The binder covers a stretch of β-sheet on its target, a DUF3467 domain-containing protein from the Patescibacteria group. This surface comprises an exposed strand edge, a neighbouring hydrophobic patch that ends in a proline-containing turn, and part of a loop near the C-terminus. All structures and effects on binding described here are inferred by computation, not observed in experiments.

Target sequence: MPEQEIKIKSKEEDLKGSYSNLMQIFHTKEEFLFDFFLVSPPEGILASRVIMSPGHAKRVWKALEENIRKYEEKFGKIEESSGPEAPLGFQVEKK

Starting binder sequence: NSSMSASLAFDLDTGKYSDKEILQALEILKNMVIKTVSNPDVDSVNVEMGIKGADDLDEELLEKIEEILEEIEELLEDFEEKNQ

Structure prediction before any mutation:
């Protein structure tokens, strides 16, 4: 299948990317908003904000799930860091 | 009159930071939760988080961390009671 020529433009700083350790997701009926933060004490920085339609957000969710599954096939189970419910005890009653 | 649902996902690697910086990071998270639950347009909030290296921290630091996490949990519980 021959490809159409597709013009993808990017700013140089966007190609470098940003590390993120905190994400906040909002949704309304009309859209999903993803805020990616870097919490780097003593401050936090909003690294990127992305807005999607609900349909696209759902497709992104499925794509991420598949990519995580492939990651785990190659490299083993992702070990999540201990959260408040594991070592600190305050989450025990929630589950 | 739109209502919003908010989710937060946070991971903190304690090996990268001093004790003071770890507590500052959790205070930043707490302040973001406060801002979120105080937003009148938000009707649902959940927080997912992990703290890497917690087993290596001394007991005094862990107690301070637990205090901040309990404050966050209280904010979320108070929010849920208001929005039942």
């Amino acid at each position: 299948m021959p490809e159409q020529e597709i013009k993808i433009k990017s700013k140089e700083e966007d190609l470098k990317g940003s590390y993120s350790n905190l994400m906040q997701i909002f949704h309304t009926k009309e859209e999903f908003l993803f805020d990616f933060f870097l919490v780097s004490p003593p401050e936090g920085i909003l690294a990127s904000r992305v807005i999607m339609s609900p349909g696209h957000a759902k497709r992104v969710w499925k794509a991420l799930e598949e990519n995580i599954r492939k990651y785990e096939e190659k490299f083993g189970k992702i070990e999540e860091s201990s959260g408040p419910e594991a070592p600190l005890g305050f989450q025990v009653e929630k589950k | 009159n739109s209502s919003m649902s908010a989710s937060l996902a946070f991971d903190l690697d304690t090996g990268k930071y001093s004790d003071k910086e770890i507590l500052q990071a959790l205070e930043i998270l707490k302040n973001m939760v406060i801002k979120t639950v105080s937003n009148p347009d938000v009707d649902s909030v959940n927080v997912e988080m992990g703290i890497k290296g917690a087993d290596d921290l001394d007991e005094e630091l862990l107690e301070k961390i637990e205090e901040i996490l309990e404050e966050i949990e209280e904010l979320l519980e108070d929010f849920e009671e208001k929005n039942q």

The design is an 84-residue minibinder. Its first strand pairs with the target backbone from Asn21 to His27, its first helix lies across the hydrophobic patch, and its second strand and helix meet the C-terminal loop. Each candidate is compared with the parent sequence, the best design up to that point.

## Candidate 1

Met4→Ser and Phe10→Leu, both in the binder's first strand, are together predicted to impair binding. Met4 packs against target Thr28, which serine only grazes. Leucine keeps the contacts of Phe10 with target Asn21 and Leu22 but does not reach Val39. The binder also shifts, and its Ile51 loses a backbone hydrogen bond to target Ser82. The larger side chains may help seat the strand, and both are retained.

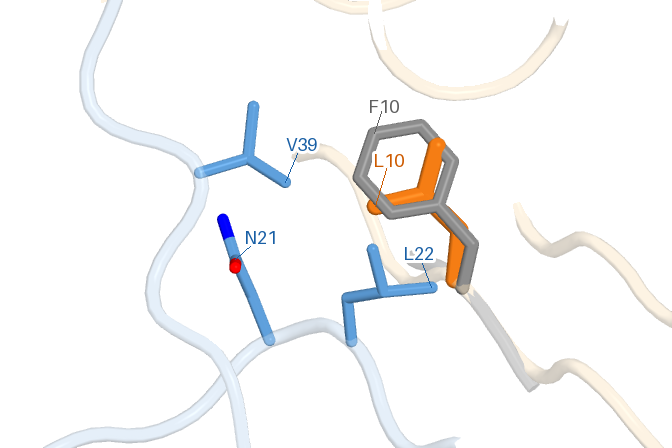
Binder Phe10→Leu is shown with the old side chain in gray, the new one in orange and target Asn21, Leu22 and Val39 in blue. Each close-up shows one of several predicted models, with close polar atoms joined by dashes; only those that persist from model to model count as bonds in the text.

## Candidate 2

Combining Glu21→Tyr in the first helix with Lys52→Ser in the second strand gives a predicted loss. Tyrosine rests on target Pro41 as glutamate does, while serine gives up a faint contact with target Ser81. Packing around the turn is redistributed: binder Gln24 and Ile28 gain contact with Pro41, but Tyr17 leaves it and Gln24 leaves target Pro42. The added ring may simply compete for an occupied surface.

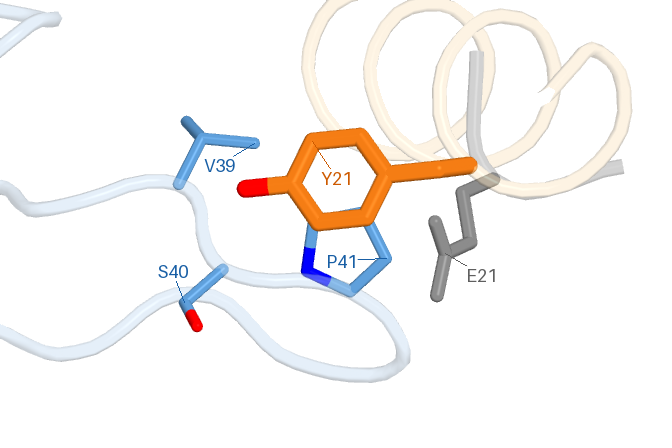
Binder Glu21→Tyr is shown beside target Val39, Ser40 and Pro41.

## Candidate 3

The set Leu29→Met, Lys52→Leu and Glu73→Asp is predicted to be neutral. In the first helix, methionine packs against target Leu22, which leucine only brushes, and the backbone at binder position 52 gains a hydrogen bond to target Ser81. However, binder Met32 loses Leu22, and the shorter aspartate in the second helix no longer reaches target Phe90. These changes plausibly cancel, and the parent sequence stays as it is.

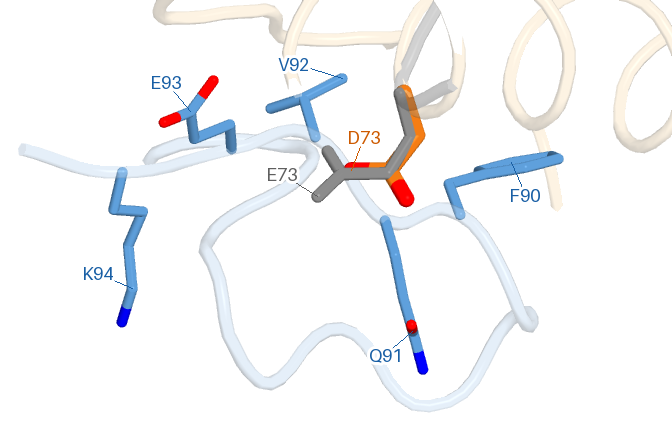
Binder Glu73→Asp is shown with the target segment from Phe90 to Lys94.

## Candidate 4

Ile28→Val and Leu29→Lys, adjacent in the first helix, produce a large predicted loss. In the parent sequence, Ile28 lies against target Val39 and Glu43, and Leu29 sits at the edge of target Leu22. The candidate cannot be placed reliably on the target, so its contacts are unknown. Shortening one hydrophobic side chain and putting a charge beside it may undermine this face of the helix.

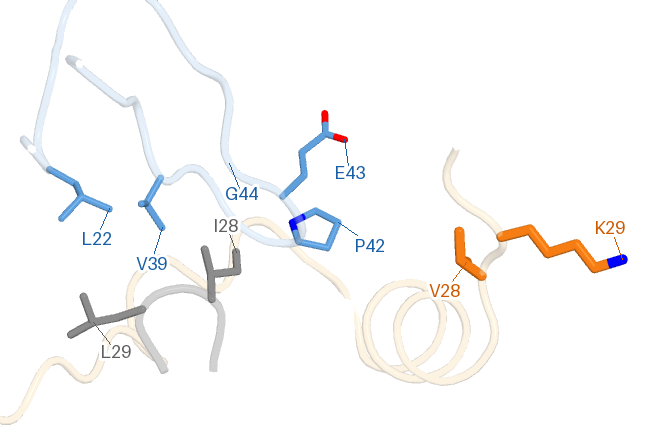
Binder Ile28→Val and Leu29→Lys are overlaid on the parent pose, near target Leu22, Val39 and Glu43.

## Candidate 5

Tyr17→Arg, Gly50→Pro and Leu69→Val are predicted to be strongly deleterious. Before mutation, the binder's loop residue Tyr17 contacts target Pro41, Gly50 skims target Ser81 to Gly83, and Leu69 in the second helix meets target Pro84 and Phe90. No dependable arrangement of the complex emerges afterwards. Proline, which lacks a backbone NH, could distort the second strand, although lost packing at either other site could also be responsible.

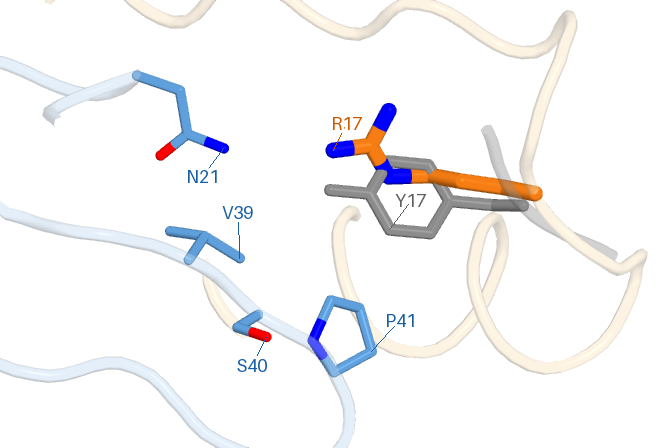
Binder Tyr17→Arg is shown with target Asn21, Val39, Ser40 and Pro41.

## Candidate 6

A predicted loss follows from Asp11→Lys, Gln24→Gly and Thr36→Leu. Strand position 11 keeps its backbone hydrogen bond to target Asn21. In the first helix, glycine removes the packing of binder Gln24 on target Pro42, and leucine trades the hydrogen bond between Thr36 and target Gln24 for contact with target Phe26. The new packing apparently fails to compensate, and glycine may also destabilize the helix.

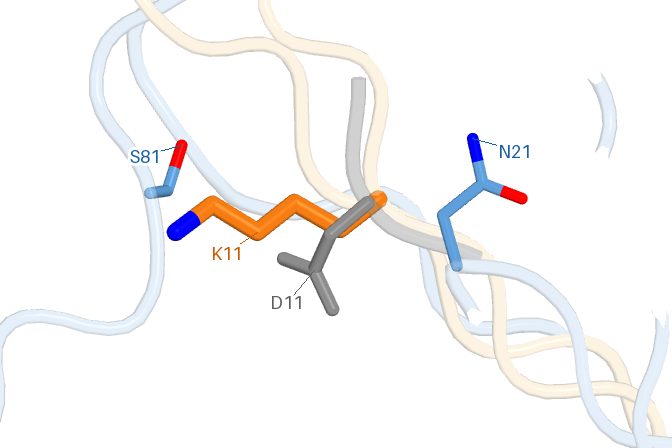
Binder Asp11→Lys is shown near target Asn21 and Ser81.

## Candidate 7

Ala25→Leu in the first helix, with Glu66→Gln and Glu80→Asp in the second, is predicted to impair binding. Both glutamates have little or no contact with the target. Leucine keeps alanine's contact with target Pro41 and extends to Val39, but binder Phe10 loses target Asn21 and Val39, and binder Tyr17 loses Pro41. This suggests that bulk at position 25 displaces its neighbours.

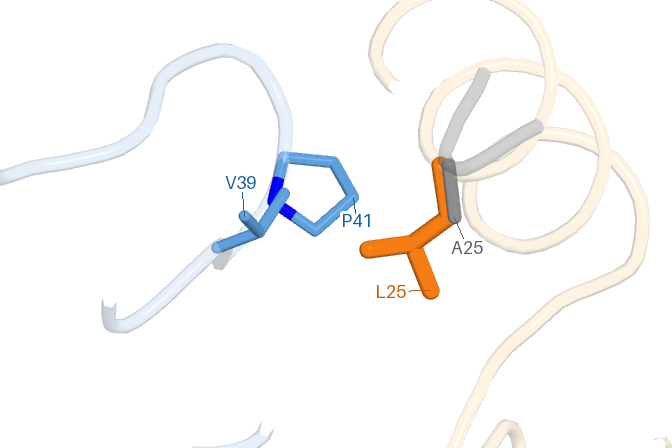
Binder Ala25→Leu is shown against target Val39 and Pro41.

## Candidate 8

Ser5→Gly, Tyr17→Phe and Asn46→Thr yield a predicted gain. Glycine preserves the first strand's backbone hydrogen bond to target His27, though it no longer packs against that residue. Phenylalanine stays on target Pro41, so this contact does not need the tyrosine hydroxyl. Position 46 in the second strand has no stable target contact in either form, and binder Ala25 loses its packing on Pro41. The contacts do not explain the gain. All three mutations enter the parent sequence.

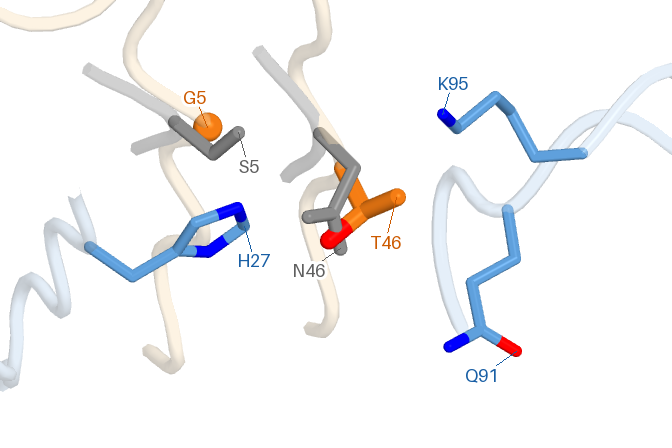
Binder Ser5→Gly and Asn46→Thr are shown with target His27, Gln91 and Lys95.

## Candidate 9

The strand mutations Ala6→Arg, Asp11→Asn and Ile51→Gln are predicted to impair binding severely. Alanine fits against target Phe26, whereas arginine makes only glancing contact there. Positions 11 and 51 keep their backbone pairing, and Gln51 adds packing on target Leu88. The binder nevertheless moves, separating its Met4 from target Thr28 and its Thr36 from target Gln24. A long, charged side chain may fit poorly at position 6, but its effect is not isolated.

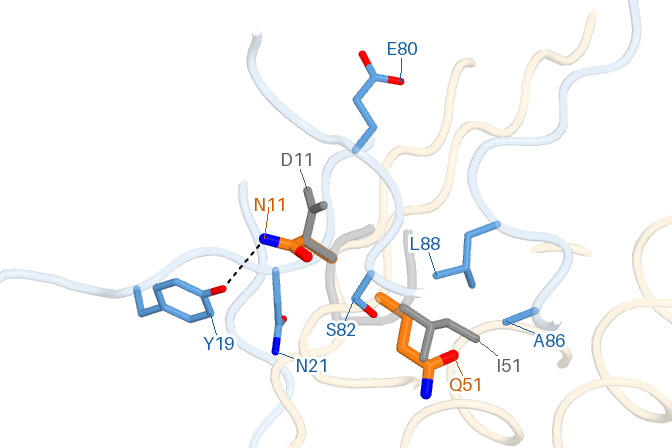
Binder Ile51→Gln and Asp11→Asn are shown among target residues including Tyr19, Asn21, Ser82 and Leu88.

## Candidate 10

Leu8→Ile in the first strand and Glu48→Met in the second are predicted to be beneficial. Isoleucine packs against target Gln24 just as leucine does, and neither residue at position 48 steadily engages the target. With no change in contacts to account for the result, one possibility is that β-branched isoleucine favors the extended backbone needed for pairing. Both mutations are carried forward.

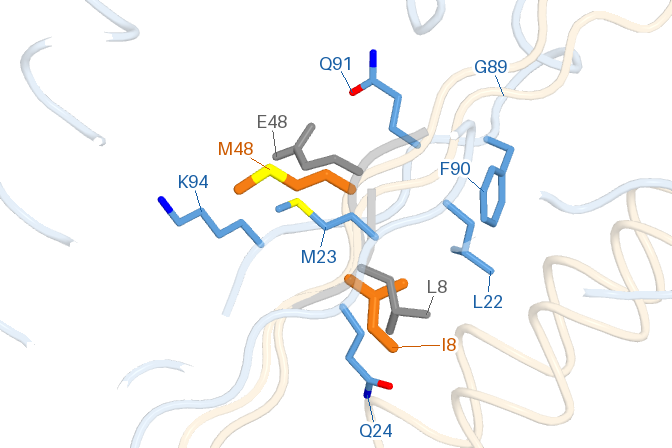
Binder Leu8→Ile and Glu48→Met are shown with target Leu22 to Gln24 and Gly89 to Gln91.

## Candidate 11

The reversions Gly5→Ser and Ile8→Leu, accompanied by Thr46→Gln, bring a predicted loss. Serine recovers its packing on target His27, leucine still meets target Gln24, and position 46 remains without a steady partner. Elsewhere, binder Met4 loses target Phe26 and binder Met32 loses target Gln24. Gly5 and Ile8 may therefore support packing around the strand, and the parent sequence keeps them along with Thr46.

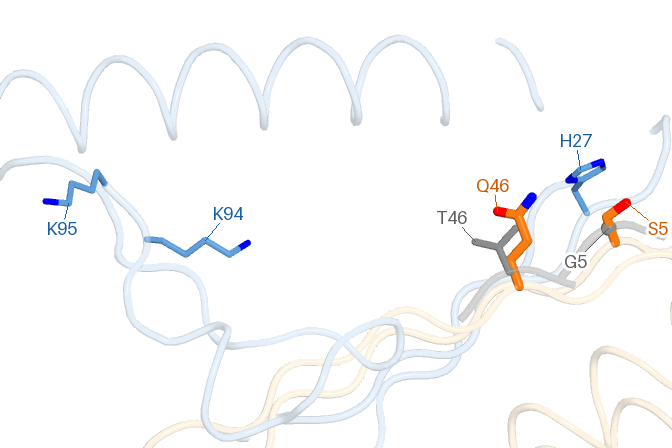
Binder Gly5→Ser and Thr46→Gln are shown with target His27, Lys94 and Lys95.

## Candidate 12

For Ser7→Trp with Ala25→Ile, the predicted loss is large. In the parent sequence, Ser7 pairs with the backbone of target Ile25, and Ala25 lightly touches target Val39 and Pro41. The candidate's position on the target is too uncertain to assign contacts. Both mutations enlarge small residues, so crowding is a reasonable inference, in keeping with the earlier leucine at position 25.

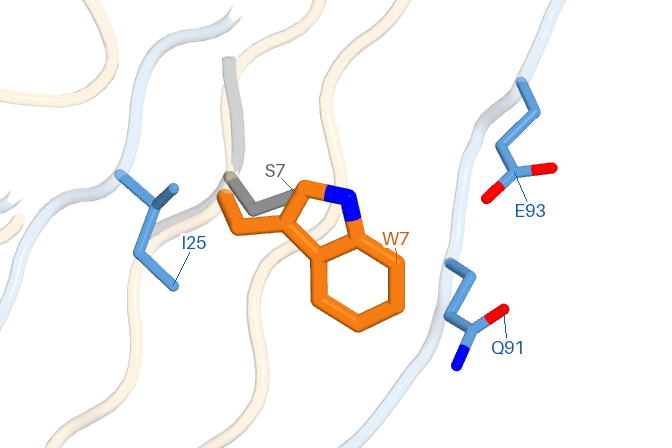
Binder Ser7→Trp is shown with target Ile25, Gln91 and Glu93.

## Candidate 13

Ala9→Val, Phe17→Tyr and Lys52→Ile are predicted to be deleterious. Valine maintains the first strand's backbone bond to target Met23, tyrosine stays on target Pro41, and position 52 exchanges a marginal contact with target Ser81 for one with Ser82. The binder shifts, bringing its Thr46 against target Gln91 and its Val47 into backbone pairing and packing with target Phe90. These added contacts leave the loss unexplained, and the mutations are discarded.

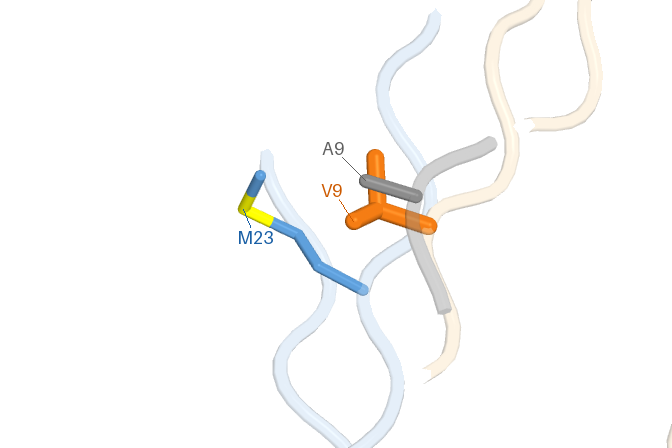
Binder Ala9→Val is shown next to target Met23.

## Candidate 14

Ala6→Ser in the first strand and Glu73→Ser in the second helix are predicted to improve binding. Ser6 retains alanine's packing on target Phe26 and adds hydrogen bonds to target Gln24 and the backbone of Ile25. Position 73 gives up a weak contact with target Phe90, and the binder resettles with Val47 and Met49 against that ring. Either the polar bonds or the new packing could underlie the gain, and both mutations join the parent sequence.

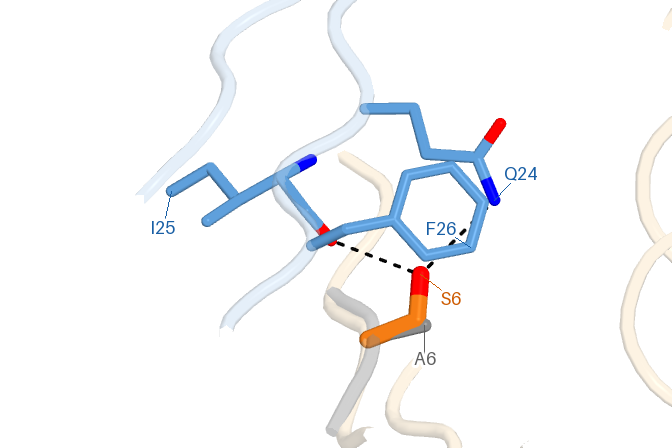
Binder Ala6→Ser is shown beside target Gln24, Ile25 and Phe26.

## Candidate 15

A large predicted loss accompanies Phe10→Ala, Ile28→Gly and Glu77→Gln. Alanine scarcely reaches target Asn21 and Leu22 and loses Val39, while glycine abandons the packing of Ile28 on target Val39 and Glu43. Position 77 in the second helix has no steady target contact before or after. Although binder Leu69 gains contact with target Phe90, uncovering the hydrophobic patch probably outweighs it.

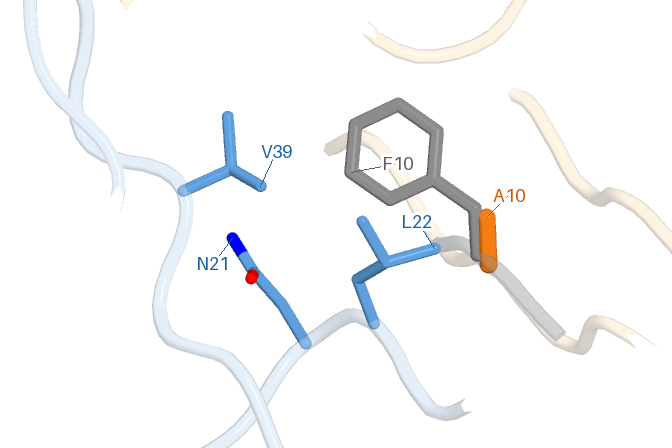
Binder Phe10→Ala is shown with target Asn21, Leu22 and Val39.

## Candidate 16

Ser3→His, Phe10→Trp and Glu21→Phe are predicted to impair binding greatly. Position 3, in the N-terminal loop, stays peripheral, and Phe21 keeps the contact with target Pro41. Tryptophan still covers target Leu22 and Val39, and it replaces packing on Asn21 with a hydrogen bond to that residue's backbone. Binder Val47 loses target Phe90. The larger rings may strain the fit, but these modest contact changes do not account for the size of the loss.

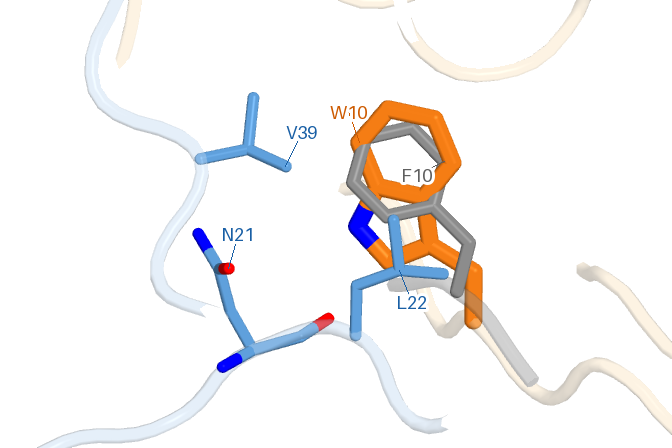
Binder Phe10→Trp is shown with target Asn21, Leu22 and Val39.

## Final design and target preferences

The best design overall is candidate 14, with a large predicted gain over the start. It carries Ser5→Gly, Ala6→Ser, Leu8→Ile, Tyr17→Phe, Asn46→Thr, Glu48→Met and Glu73→Ser.

Final binder sequence: NSSMGSSIAFDLDTGKFSDKEILQALEILKNMVIKTVSNPDVDSVTVMMGIKGADDLDEELLEKIEEILEEISELLEDFEEKNQ

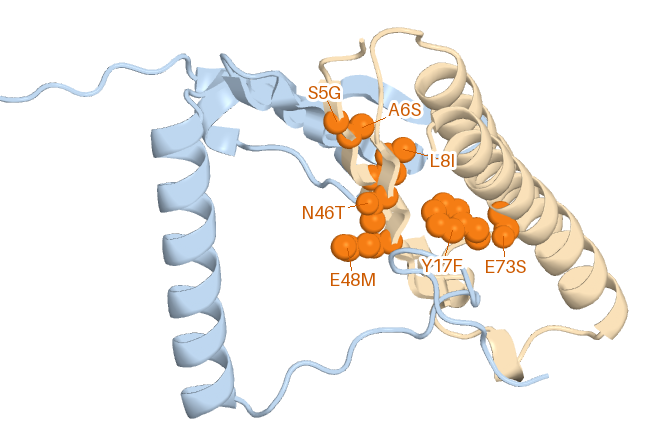
The final complex is shown with the target in pale blue, the binder in pale orange and side chains that differ from the start as orange spheres.

The predictions favor a binder strand whose backbone at positions 5, 7, 9 and 11 pairs with target His27, Ile25, Met23 and Asn21. Side-chain preferences are less certain, because every candidate combines mutations. Along this strand, the favored design has methionine at 4, glycine at 5, a small hydrogen-bonding residue at 6, small residues at 7 and 9, and isoleucine at 8.

Over the hydrophobic patch, the predictions favor binder Phe10, Ile28 and Met32 covering target Leu22, Phe37 and Val39. Binder Phe17, Glu21 and Gln24 surround the proline turn, and Thr36 supplies a hydrogen bond to target Gln24. At the C-terminal loop, nonpolar binder Val47, Met49 and Leu76 gather around target Phe90, while the backbone of Ile51 pairs with target Ser82.

The binder changes to avoid, judging by the predicted losses, are shrinking positions 10 or 28, placing tryptophan at 7 or 10, enlarging Ala25, and introducing an aromatic ring at 21, arginine at 6 or 17, or proline at 50.